Target, a DUF977 family protein from Pseudomonadota: MPQAYYLALRQTQGSIRTETPDWQPWLIFFLRALAEQVRRLNRKVEREKLVLAALSQLSLQIVEFAREHGRITMGEAIRLTGGSRNTLKQHFRVLVEQGHLSRHGSGRGAWYEMR

Starting antibody Fv: VH: DVQLQESGPSLVKPSQTLSLTCSVTGDSITSGYWSWIRKFPGNRLEYMGFVYYEGGTDYNPSLKSRISITRDTSKNQYYLDLNSVTTEDTATYYCANERLDYWGQGTLVTVSA VL: DIVLTQSPATLSVTPGNSVSLSCRASQSINDHLHWYQQKSHESPRLLIKYASERMSGIPSRFSGSGSGTDFTLSINSVETEDFGMYFCQQREEMIPTFGGGTKLEIK

Backbone model:
Amino acid sequence: MPQAYYLALRQTQGSIRTETPDWQPWLIFFLRALAEQVRRLNRKVEREKLVLAALSQLSLQIVEFAREHGRITMGEAIRLTGGSRNTLKQHFRVLVEQGHLSRHGSGRGAWYEMR
Amino acid sequence: DVQLQESGPSLVKPSQTLSLTCSVTGDSITSGYWSWIRKFPGNRLEYMGFVYYEGGTDYNPSLKSRISITRDTSKNQYYLDLNSVTTEDTATYYCANERLDYWGQGTLVTVSA
Amino acid sequence: DIVLTQSPATLSVTPGNSVSLSCRASQSINDHLHWYQQKSHESPRLLIKYASERMSGIPSRFSGSGSGTDFTLSINSVETEDFGMYFCQQREEMIPTFGGGTKLEIK
């Protein structure tokens, strides 16, 4: 980036010494710099998507529900996903370990809150 | 920003029903959990119960069958009904969101003959 | 029922000094303990969630610690705006309970 900026500036400075200055190298540099910022943002967004894609469909349903309502119970998760209690226990364990949820209570009275 | 505001009578006679309204703006009560809390003279806080997105409720066991929390999603309001009140129910009543980080200003309800 | 016992009931302090407020739970509540401040004629304000996580906008002089049954709210260099009531609250159960409160007052 800095070297490309410097080169574009030097090309523009050279044309300024003539009767017909050419601003095109400067504009191309700006457009390329802007495109690079867009690419950098896209790479960050794609990394966020990869983290989210590591969550299974069941875990994503649980997290989206908990975001909307603030908490989720096992009963709600069963109704929401159609998954078995044992399967959903594993998803909840992972979501708690990852810091998405906090587990409250014990046994069948357990409930989960958005952390 | 979410805002909650309690409304209702400030004086209720013993044996009557205390009825309060919480008006919510800045968020929809069709999602989440919505609470009632009270503070007694002497600064003791008691969580009373909540109503949640499906219209279901859960109540403090100390209030058992005297309490009812309901909602009207078209008005974005939820309600507290406390039956058969006594002078021991004199308190400042608050509504609040699920996480208890947004509270109404509170309304003092005095139970007196 | 999880009972929260706060001590002392009243704490007198000269502004600029530091204080610690205690909250003890009758059984383990992990880190599911929250701290509230309530000043005269105001609604309670959440200061600390999950024992130690300060809420946005809360001054760094407030800090929380503890896990299990013993919890502490610390206020370094108390300011005049800090006087009022402090409550702990557990959310291990679906229906939370509050401690009896500590009144922080000017010495």
């Amino acid at each position: 980036m800095p070297q490309a900026y410097y080169l574009a500036l030097r090309q523009t400075q050279g044309s300024i010494r003539t009767e017909t200055p050419d601003w095109q190298p400067w504009l191309i540099f700006f457009l390329r710099a802007l495109a690079e910022q867009v690419r950098r943002l896209n790479r960050k967004v794609e990394r966020e998507k990869l983290v989210l894609a590591a969550l299974s469909q069941l875990s994503l349903q649980i997290v989206e529900f908990a975001r909307e309502h603030g908490r989720i119970t096992m009963g709600e998760a069963i109704r929401l996903t159609g998954g078995s209690r044992n399967t959903l226990k594993q998803h909840f364990r992972v979501l708690v370990e990852q810091g998405h949820l906090s587990r409250h209570g014990s046994g069948r009275g357990a409930w989960y809150e958005m952390r | 920003d979410v805002q909650l505001q309690e409304s209702g009578p400030s004086l209720v006679k013993p044996s009557q029903t205390l009825s309060l309204t919480c008006s919510v703006t800045g968020d929809s009560i069709t999602s989440g959990y919505w609470s009632w809390i009270r503070k007694f003279p002497g600064n003791r806080l008691e969580y009373m119960g909540f109503v949640y997105y499906e219209g279901g409720t859960d109540y403090n066991p100390s209030l058992k069958s005297r309490i009812s929390i309901t909602r009207d999603t078209s008005k974005n309001q939820y309600y507290l009904d406390l039956n058969s009140v006594t002078t021991e129910d004199t308190a400042t009543y608050y509504c609040a969101n699920e996480r208890l980080d947004y509270w109404g200003q509170g309304t003092l309800v005095t139970v007196s003959a | 029922d999880i009972v929260l016992t706060q001590s002392p009931a009243t704490l007198s302090v000269t502004p600029g000094n530091s204080v610690s407020l205690s909250c003890r739970a009758s059984q383990s509540i992990n880190d599911h303990l929250h701290w509230y401040q309530q000043k005269s004629h105001e609604s309670p304000r959440l200061l600390i969630k999950y024992a130690s996580e300060r809420m946005s906008g809360i001054p760094s002089r407030f800090s929380g610690s503890g896990s299990g049954t013993d919890f502490t709210l610390s206020i370094n260099s108390v300011e005049t705006e800090d006087f009022g009531m402090y409550f702990c609250q557990q959310r291990e159960e679906m229906i939370p309970t509050f401690g009896g409160g500590t009144k922080l007052e000017i010495k």

The site spans target helices carrying Phe65, Glu68, His69 and Glu76, a loop carrying Arg71, and a largely strand-built surface between Ser102 and Arg115. The heavy chain (HC) mainly covers the helices and Arg71, and the light chain (LC) the strands. Binder residues are marked HC or LC and numbered sequentially along each chain; unmarked residues are the target's. All structures and outcomes here are computed predictions, not measurements.

## Mutant 1: CDR-H1 and CDR-L3

HC Y33W with LC E92N is neither favored nor disfavored by the calculation. HC Trp33 still rests against Arg71 but trades a hydrogen bond to Glu76 for one to the His69 backbone. LC Asn92 loses the glutamate's bonds to Gly105 and Trp111. The edits may be harmless or may offset each other, and the starting design remains the current lead.

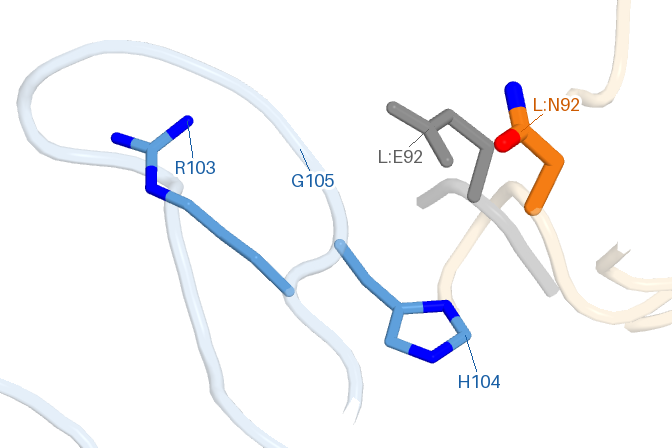
LC E92N is shown with target Arg103, His104 and Gly105, with the old side chain gray, the new one orange and the target blue. In every panel, a dashed line is a polar contact in that particular model; some don't hold up in repeat predictions, and the text doesn't count them.

## Mutant 2: CDR-H3 and CDR-L3

The calculation disfavors HC R99Y with LC E93K. HC Tyr99 lies against Gly70, Glu113 and Met114, bonding to the backbone of Gly70 instead of Met114. LC residue 93 only grazes Trp111 either way. Removing a positive charge near acidic Glu113 may outweigh the added packing.

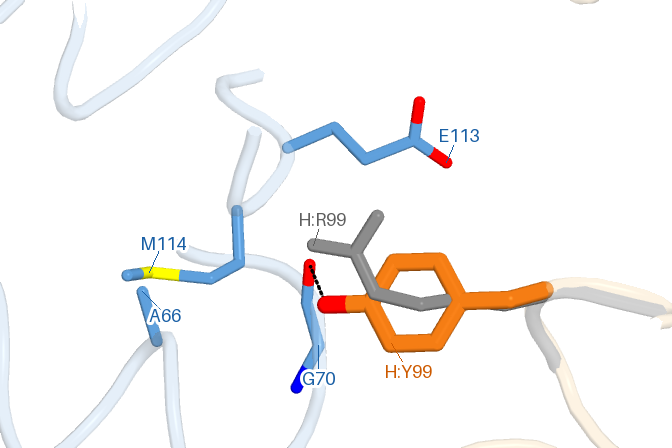
HC R99Y is shown with target Ala66, Gly70, Glu113 and Met114, the old binder overlaid on the new pose.

## Mutant 3: CDR-H2 and CDR-L3

HC Y53I with LC M94L is strongly disfavored. HC Tyr53 lays its ring against Phe65 and His69 and hydrogen-bonds to Glu76, whereas isoleucine keeps only the His69 contact. LC Leu94 largely loses methionine's packing against Arg71 and Trp111. Both branched replacements appear to lack the necessary reach.

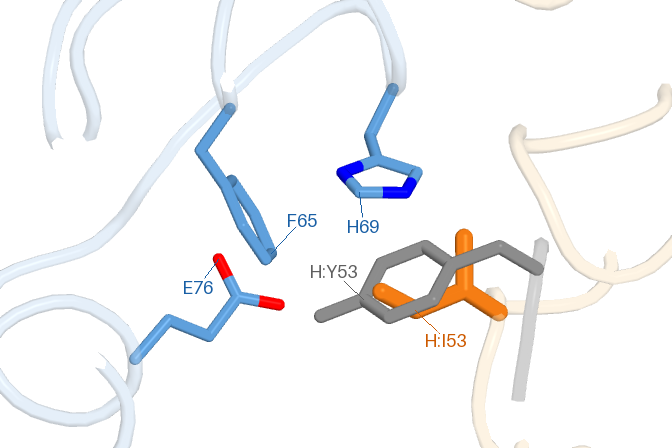
HC Y53I is shown with target Phe65, His69 and Glu76.

## Mutant 4: CDR-H2

HC F50Y with HC Y52D is favored, and this mutant becomes the current lead. HC residue 50 skims Arg71 before and after, while HC Asp52 gives up a marginal contact with Glu76. Elsewhere, HC Ser31 gains a hydrogen bond to Glu68, and HC Glu54 approaches the like-charged Glu76. These contacts do not clearly explain the gain.

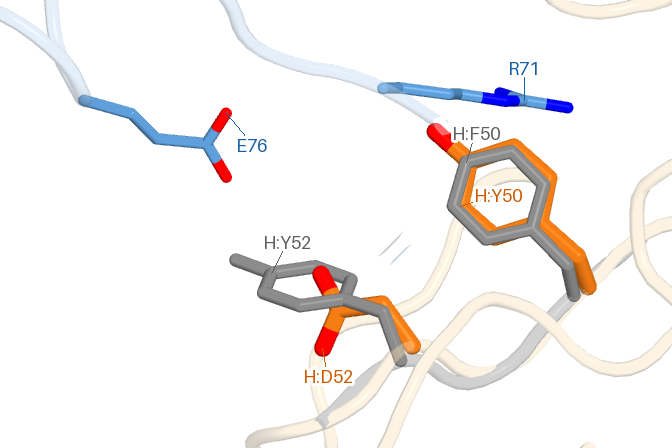
HC F50Y and HC Y52D are shown with target Arg71 and Glu76.

## Mutant 5: CDR-H1 and CDR-H2

The calculation strongly disfavors HC Y33G with HC Y53K. In the current lead, these tyrosines cover Arg71, Phe65 and His69, but the mutant cannot be placed reliably on the target. Glycine has no side chain and lysine no flat ring, so lost aromatic packing is a plausible cause.

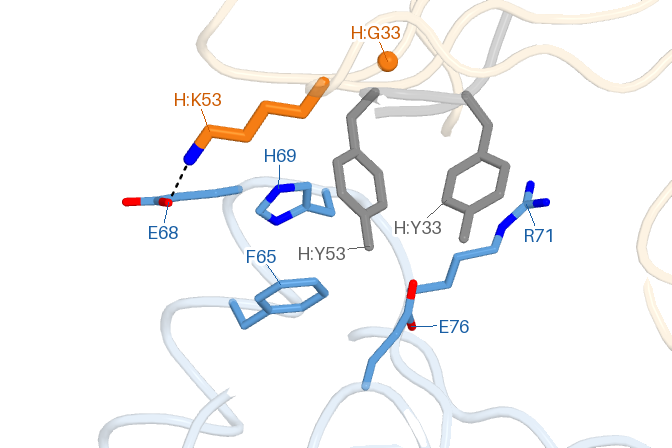
HC Y53K and HC Y33G are shown with target Phe65, Glu68, His69, Arg71 and Glu76.

## Mutant 6: CDR-L3

LC R91D with LC E92Y is heavily disfavored and yields no dependable binding geometry. In the current lead, LC Arg91 forms a salt bridge with Glu113, and LC Glu92 bonds to Gly105 and Trp111. Aspartate could repel Glu113, and the bulky tyrosine could disturb the loop's fit.

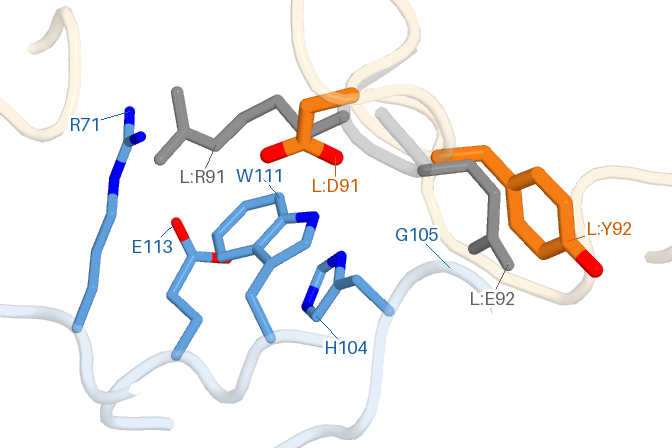
LC R91D and LC E92Y are overlaid on the earlier pose with target Arg71, His104, Gly105, Trp111 and Glu113.

## Mutant 7: CDR-L3

Pairing LC E92Q with LC E93V is disfavored. LC Gln92 makes a backbone-to-backbone bond with Gly105 in place of the glutamate's bonds to Gly105 and Trp111, while LC Val93 stays peripheral. HC Ser31 also loses its bond to Glu68, so poorer hydrogen bonding may contribute.

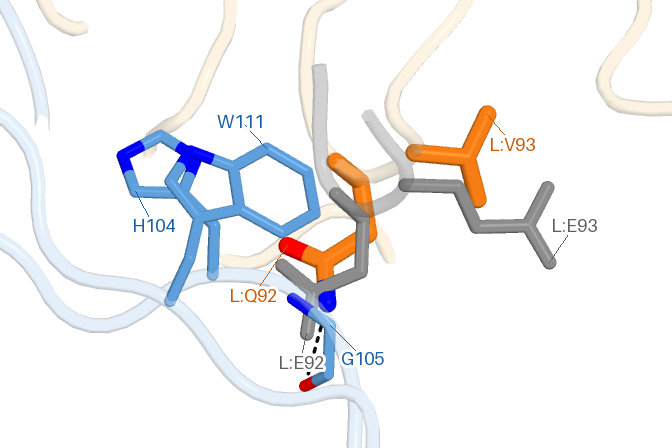
LC E92Q and LC E93V are shown with target His104, Gly105 and Trp111.

## Mutant 8: CDR-H3 and CDR-L2

The calculation favors HC E98G with LC Y50F, and both edits join the current lead. HC Gly98 surrenders a salt bridge with Arg71 but removes a negative charge beside Glu113. LC Phe50 still meets Ser102 and Arg115, and now presses against Glu113 instead of hydrogen-bonding to it. Glu113 switches its salt bridge from LC Arg91 to HC Arg99. Relief of repulsion may explain the gain, although neither edit is tested alone.

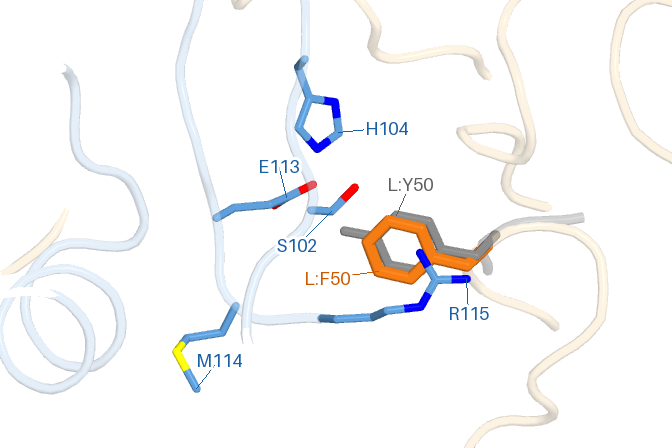
LC Y50F is shown with target Ser102, His104, Glu113, Met114 and Arg115.

## Mutant 9: CDR-H1 and CDR-H3

HC Y33L with HC R99S is strongly disfavored, and no trustworthy complex emerges. The edits remove the ring that covers Gly70 and Arg71, along with the arginine that engages Glu113 and the Met114 backbone. Leucine and serine probably cannot maintain this combination of flat packing and charge pairing.

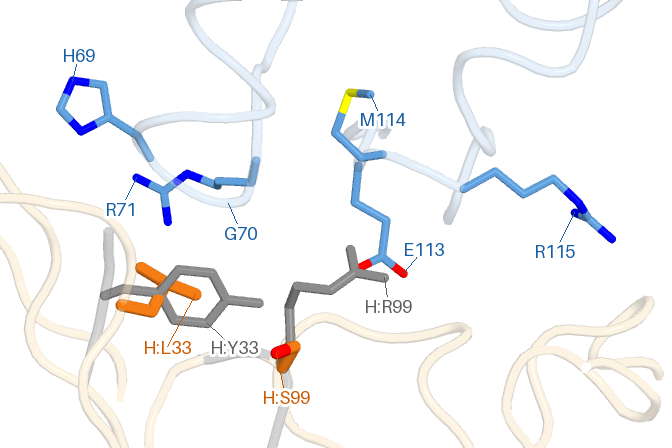
HC Y33L and HC R99S are overlaid on the earlier pose with target His69, Gly70, Arg71, Glu113, Met114 and Arg115.

## Mutant 10: CDR-L1 and CDR-L3

LC D31V with LC R91W is disfavored by a wide margin. LC Val31 loses the salt bridge to Arg115, while LC Trp91 retains the contacts with His104 and Trp111. LC His32 also loses its bond to His104. The missing charge pair is a likely cost, though the larger ring may contribute.

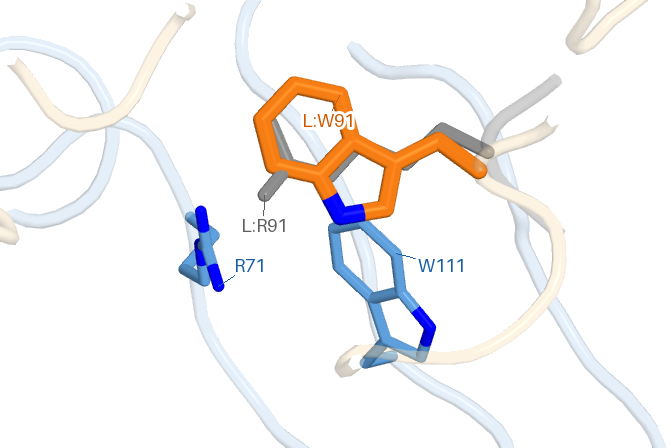
LC R91W is shown with target Arg71 and Trp111.

## Mutant 11: CDR-H2 and CDR-L3

The calculation heavily disfavors HC Y50W with LC E92V. HC Tyr50 hydrogen-bonds to Arg71 in the current lead, whereas tryptophan merely leans on it. LC Val92 keeps the backbone-to-backbone bond with Gly105 but loses the other bonds to Gly105 and Trp111. Nonpolar surface seems a poor substitute for these polar contacts.

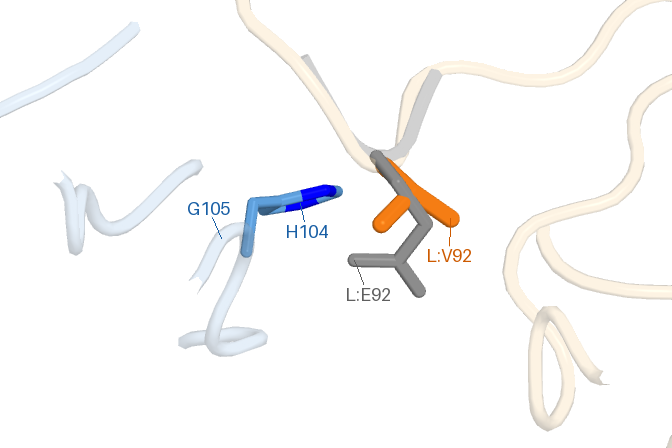
LC E92V is shown with target His104 and Gly105.

## Mutant 12: CDR-H1 and CDR-H2

HC Y33N with HC Y53S is strongly disfavored. HC Asn33 leaves Gly70 and Arg71 and only brushes His69. HC Ser53 bonds to His69 but reaches neither Phe65 nor Glu76. Small polar side chains apparently cannot fill the space the rings occupy.

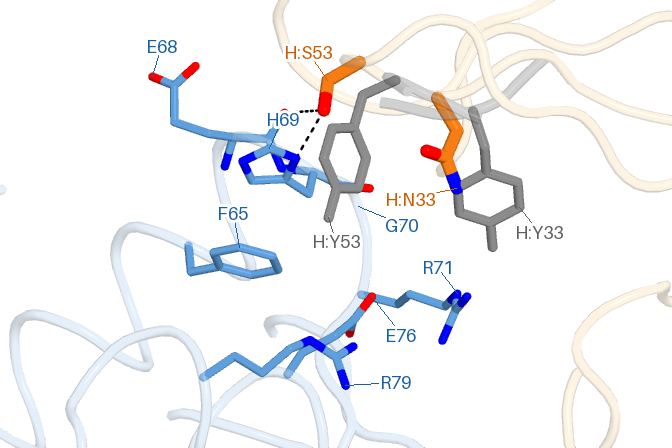
HC Y53S and HC Y33N are shown with target Phe65, Glu68, His69, Gly70, Arg71, Glu76 and Arg79.

## Mutant 13: CDR-H2 and CDR-L3

Combining HC Y53S with LC E93Y is sharply disfavored. HC Ser53 again holds only His69, while LC Tyr93 adds packing against Gly105. Because HC Tyr33 is intact here, the result strengthens the inference that HC Tyr53 matters, without isolating it.

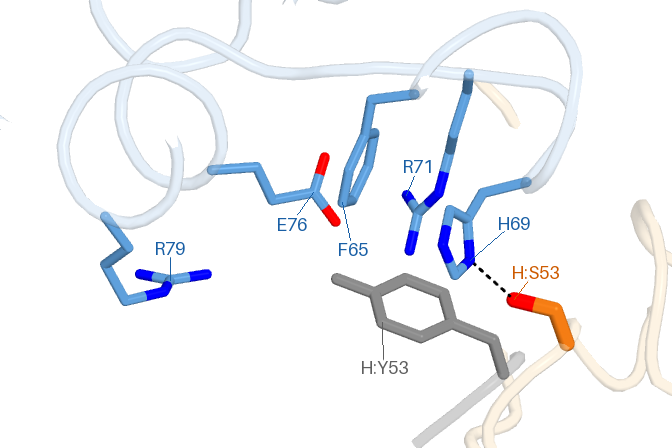
HC Y53S is shown with target Phe65, His69, Arg71, Glu76 and Arg79.

## Mutant 14: CDR-H1 and CDR-H2

The calculation strongly disfavors HC S31E with HC D52L. HC Glu31 puts a negative charge against Glu68, where serine is neutral. HC Asp52 forms a salt bridge with Arg71 in the current lead, which leucine reduces to simple packing. Both edits plausibly worsen the charge match.

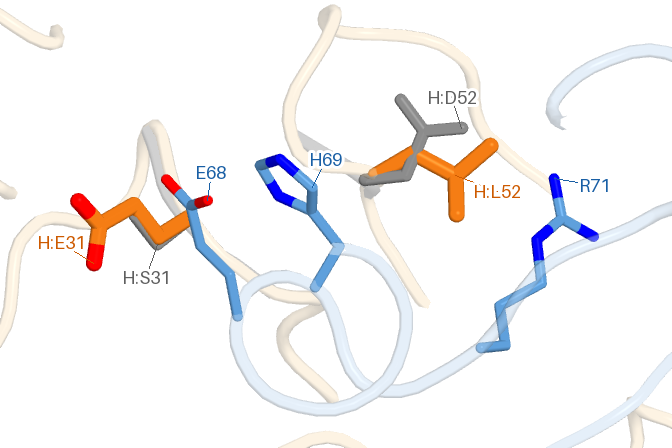
HC S31E and HC D52L are shown with target Glu68, His69 and Arg71.

## Mutant 15: CDR-H1

HC T30L with HC G32Y comes out about level with the current lead and is not carried forward. HC Leu30 loses a faint contact with His69. HC Tyr32 exchanges glycine's backbone bonds to Glu68 and His69 for packing against both and Gly70, while HC Ser31 picks up a bond to His69. The gains and losses may balance.

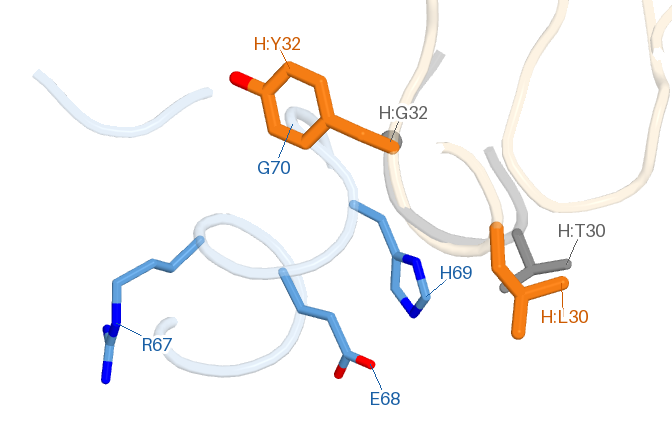
HC G32Y and HC T30L are shown with target Arg67, Glu68, His69 and Gly70.

## Mutant 16: CDR-H2 and CDR-L3

HC D52F with LC E93Q is strongly disfavored. HC Phe52 forfeits the Arg71 salt bridge and finds no lasting contact, while LC residue 93 stays at the margin of Trp111. As in mutant 14, the lost charge pair is a likely cause.

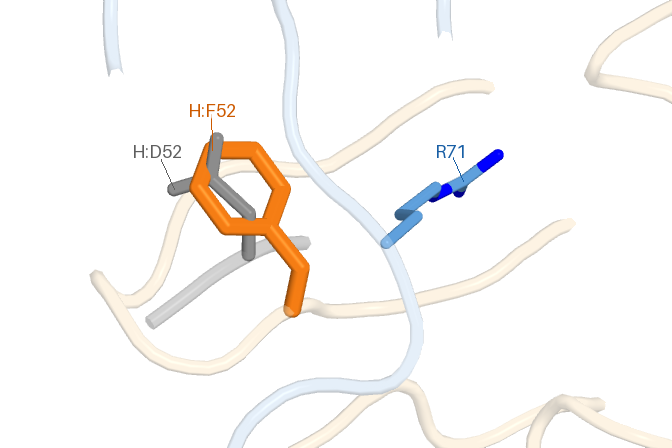
HC D52F is shown with target Arg71.

## Final design and target preferences

The best design is mutant 8, which carries HC F50Y, HC Y52D, HC E98G and LC Y50F. The calculation strongly favors it over the start, and its interface is predicted with moderate confidence.

Final sequence: VH: DVQLQESGPSLVKPSQTLSLTCSVTGDSITSGYWSWIRKFPGNRLEYMGYVDYEGGTDYNPSLKSRISITRDTSKNQYYLDLNSVTTEDTATYYCANGRLDYWGQGTLVTVSA VL: DIVLTQSPATLSVTPGNSVSLSCRASQSINDHLHWYQQKSHESPRLLIKFASERMSGIPSRFSGSGSGTDFTLSINSVETEDFGMYFCQQREEMIPTFGGGTKLEIK

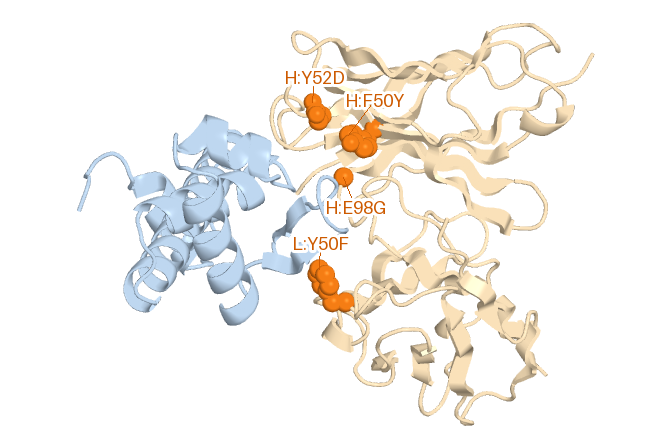
The final complex is shown with the target pale blue, the binder pale orange and side chains that differ from the start as orange spheres.

Because every mutant carries paired edits, preferences at single positions are inferences. On the helical side, the predictions favor aromatic rings: HC Tyr53 against Phe65, His69 and Glu76, and tyrosine or possibly tryptophan at HC 33 against Arg71. They also favor polar partners for Arg71, supplied by HC Tyr50 and HC Asp52.

Along the strands, they favor positive HC Arg99 and nonpolar LC Phe50 beside Glu113, with a small, uncharged residue at HC 98. Acidic LC Asp31 and LC Glu53 pair with Arg115, LC His32 and LC Arg91 bond to His104, and the long LC Met94 spans Arg71 and Trp111. Glutamate is the best-supported choice at LC 92, although one mutant with asparagine there holds level.

The predictions argue against replacing the rings at HC 33 and HC 53 with nonaromatic side chains, removing the acids that face Arg71 and Arg115, or placing negative charge beside Glu68 or Glu113.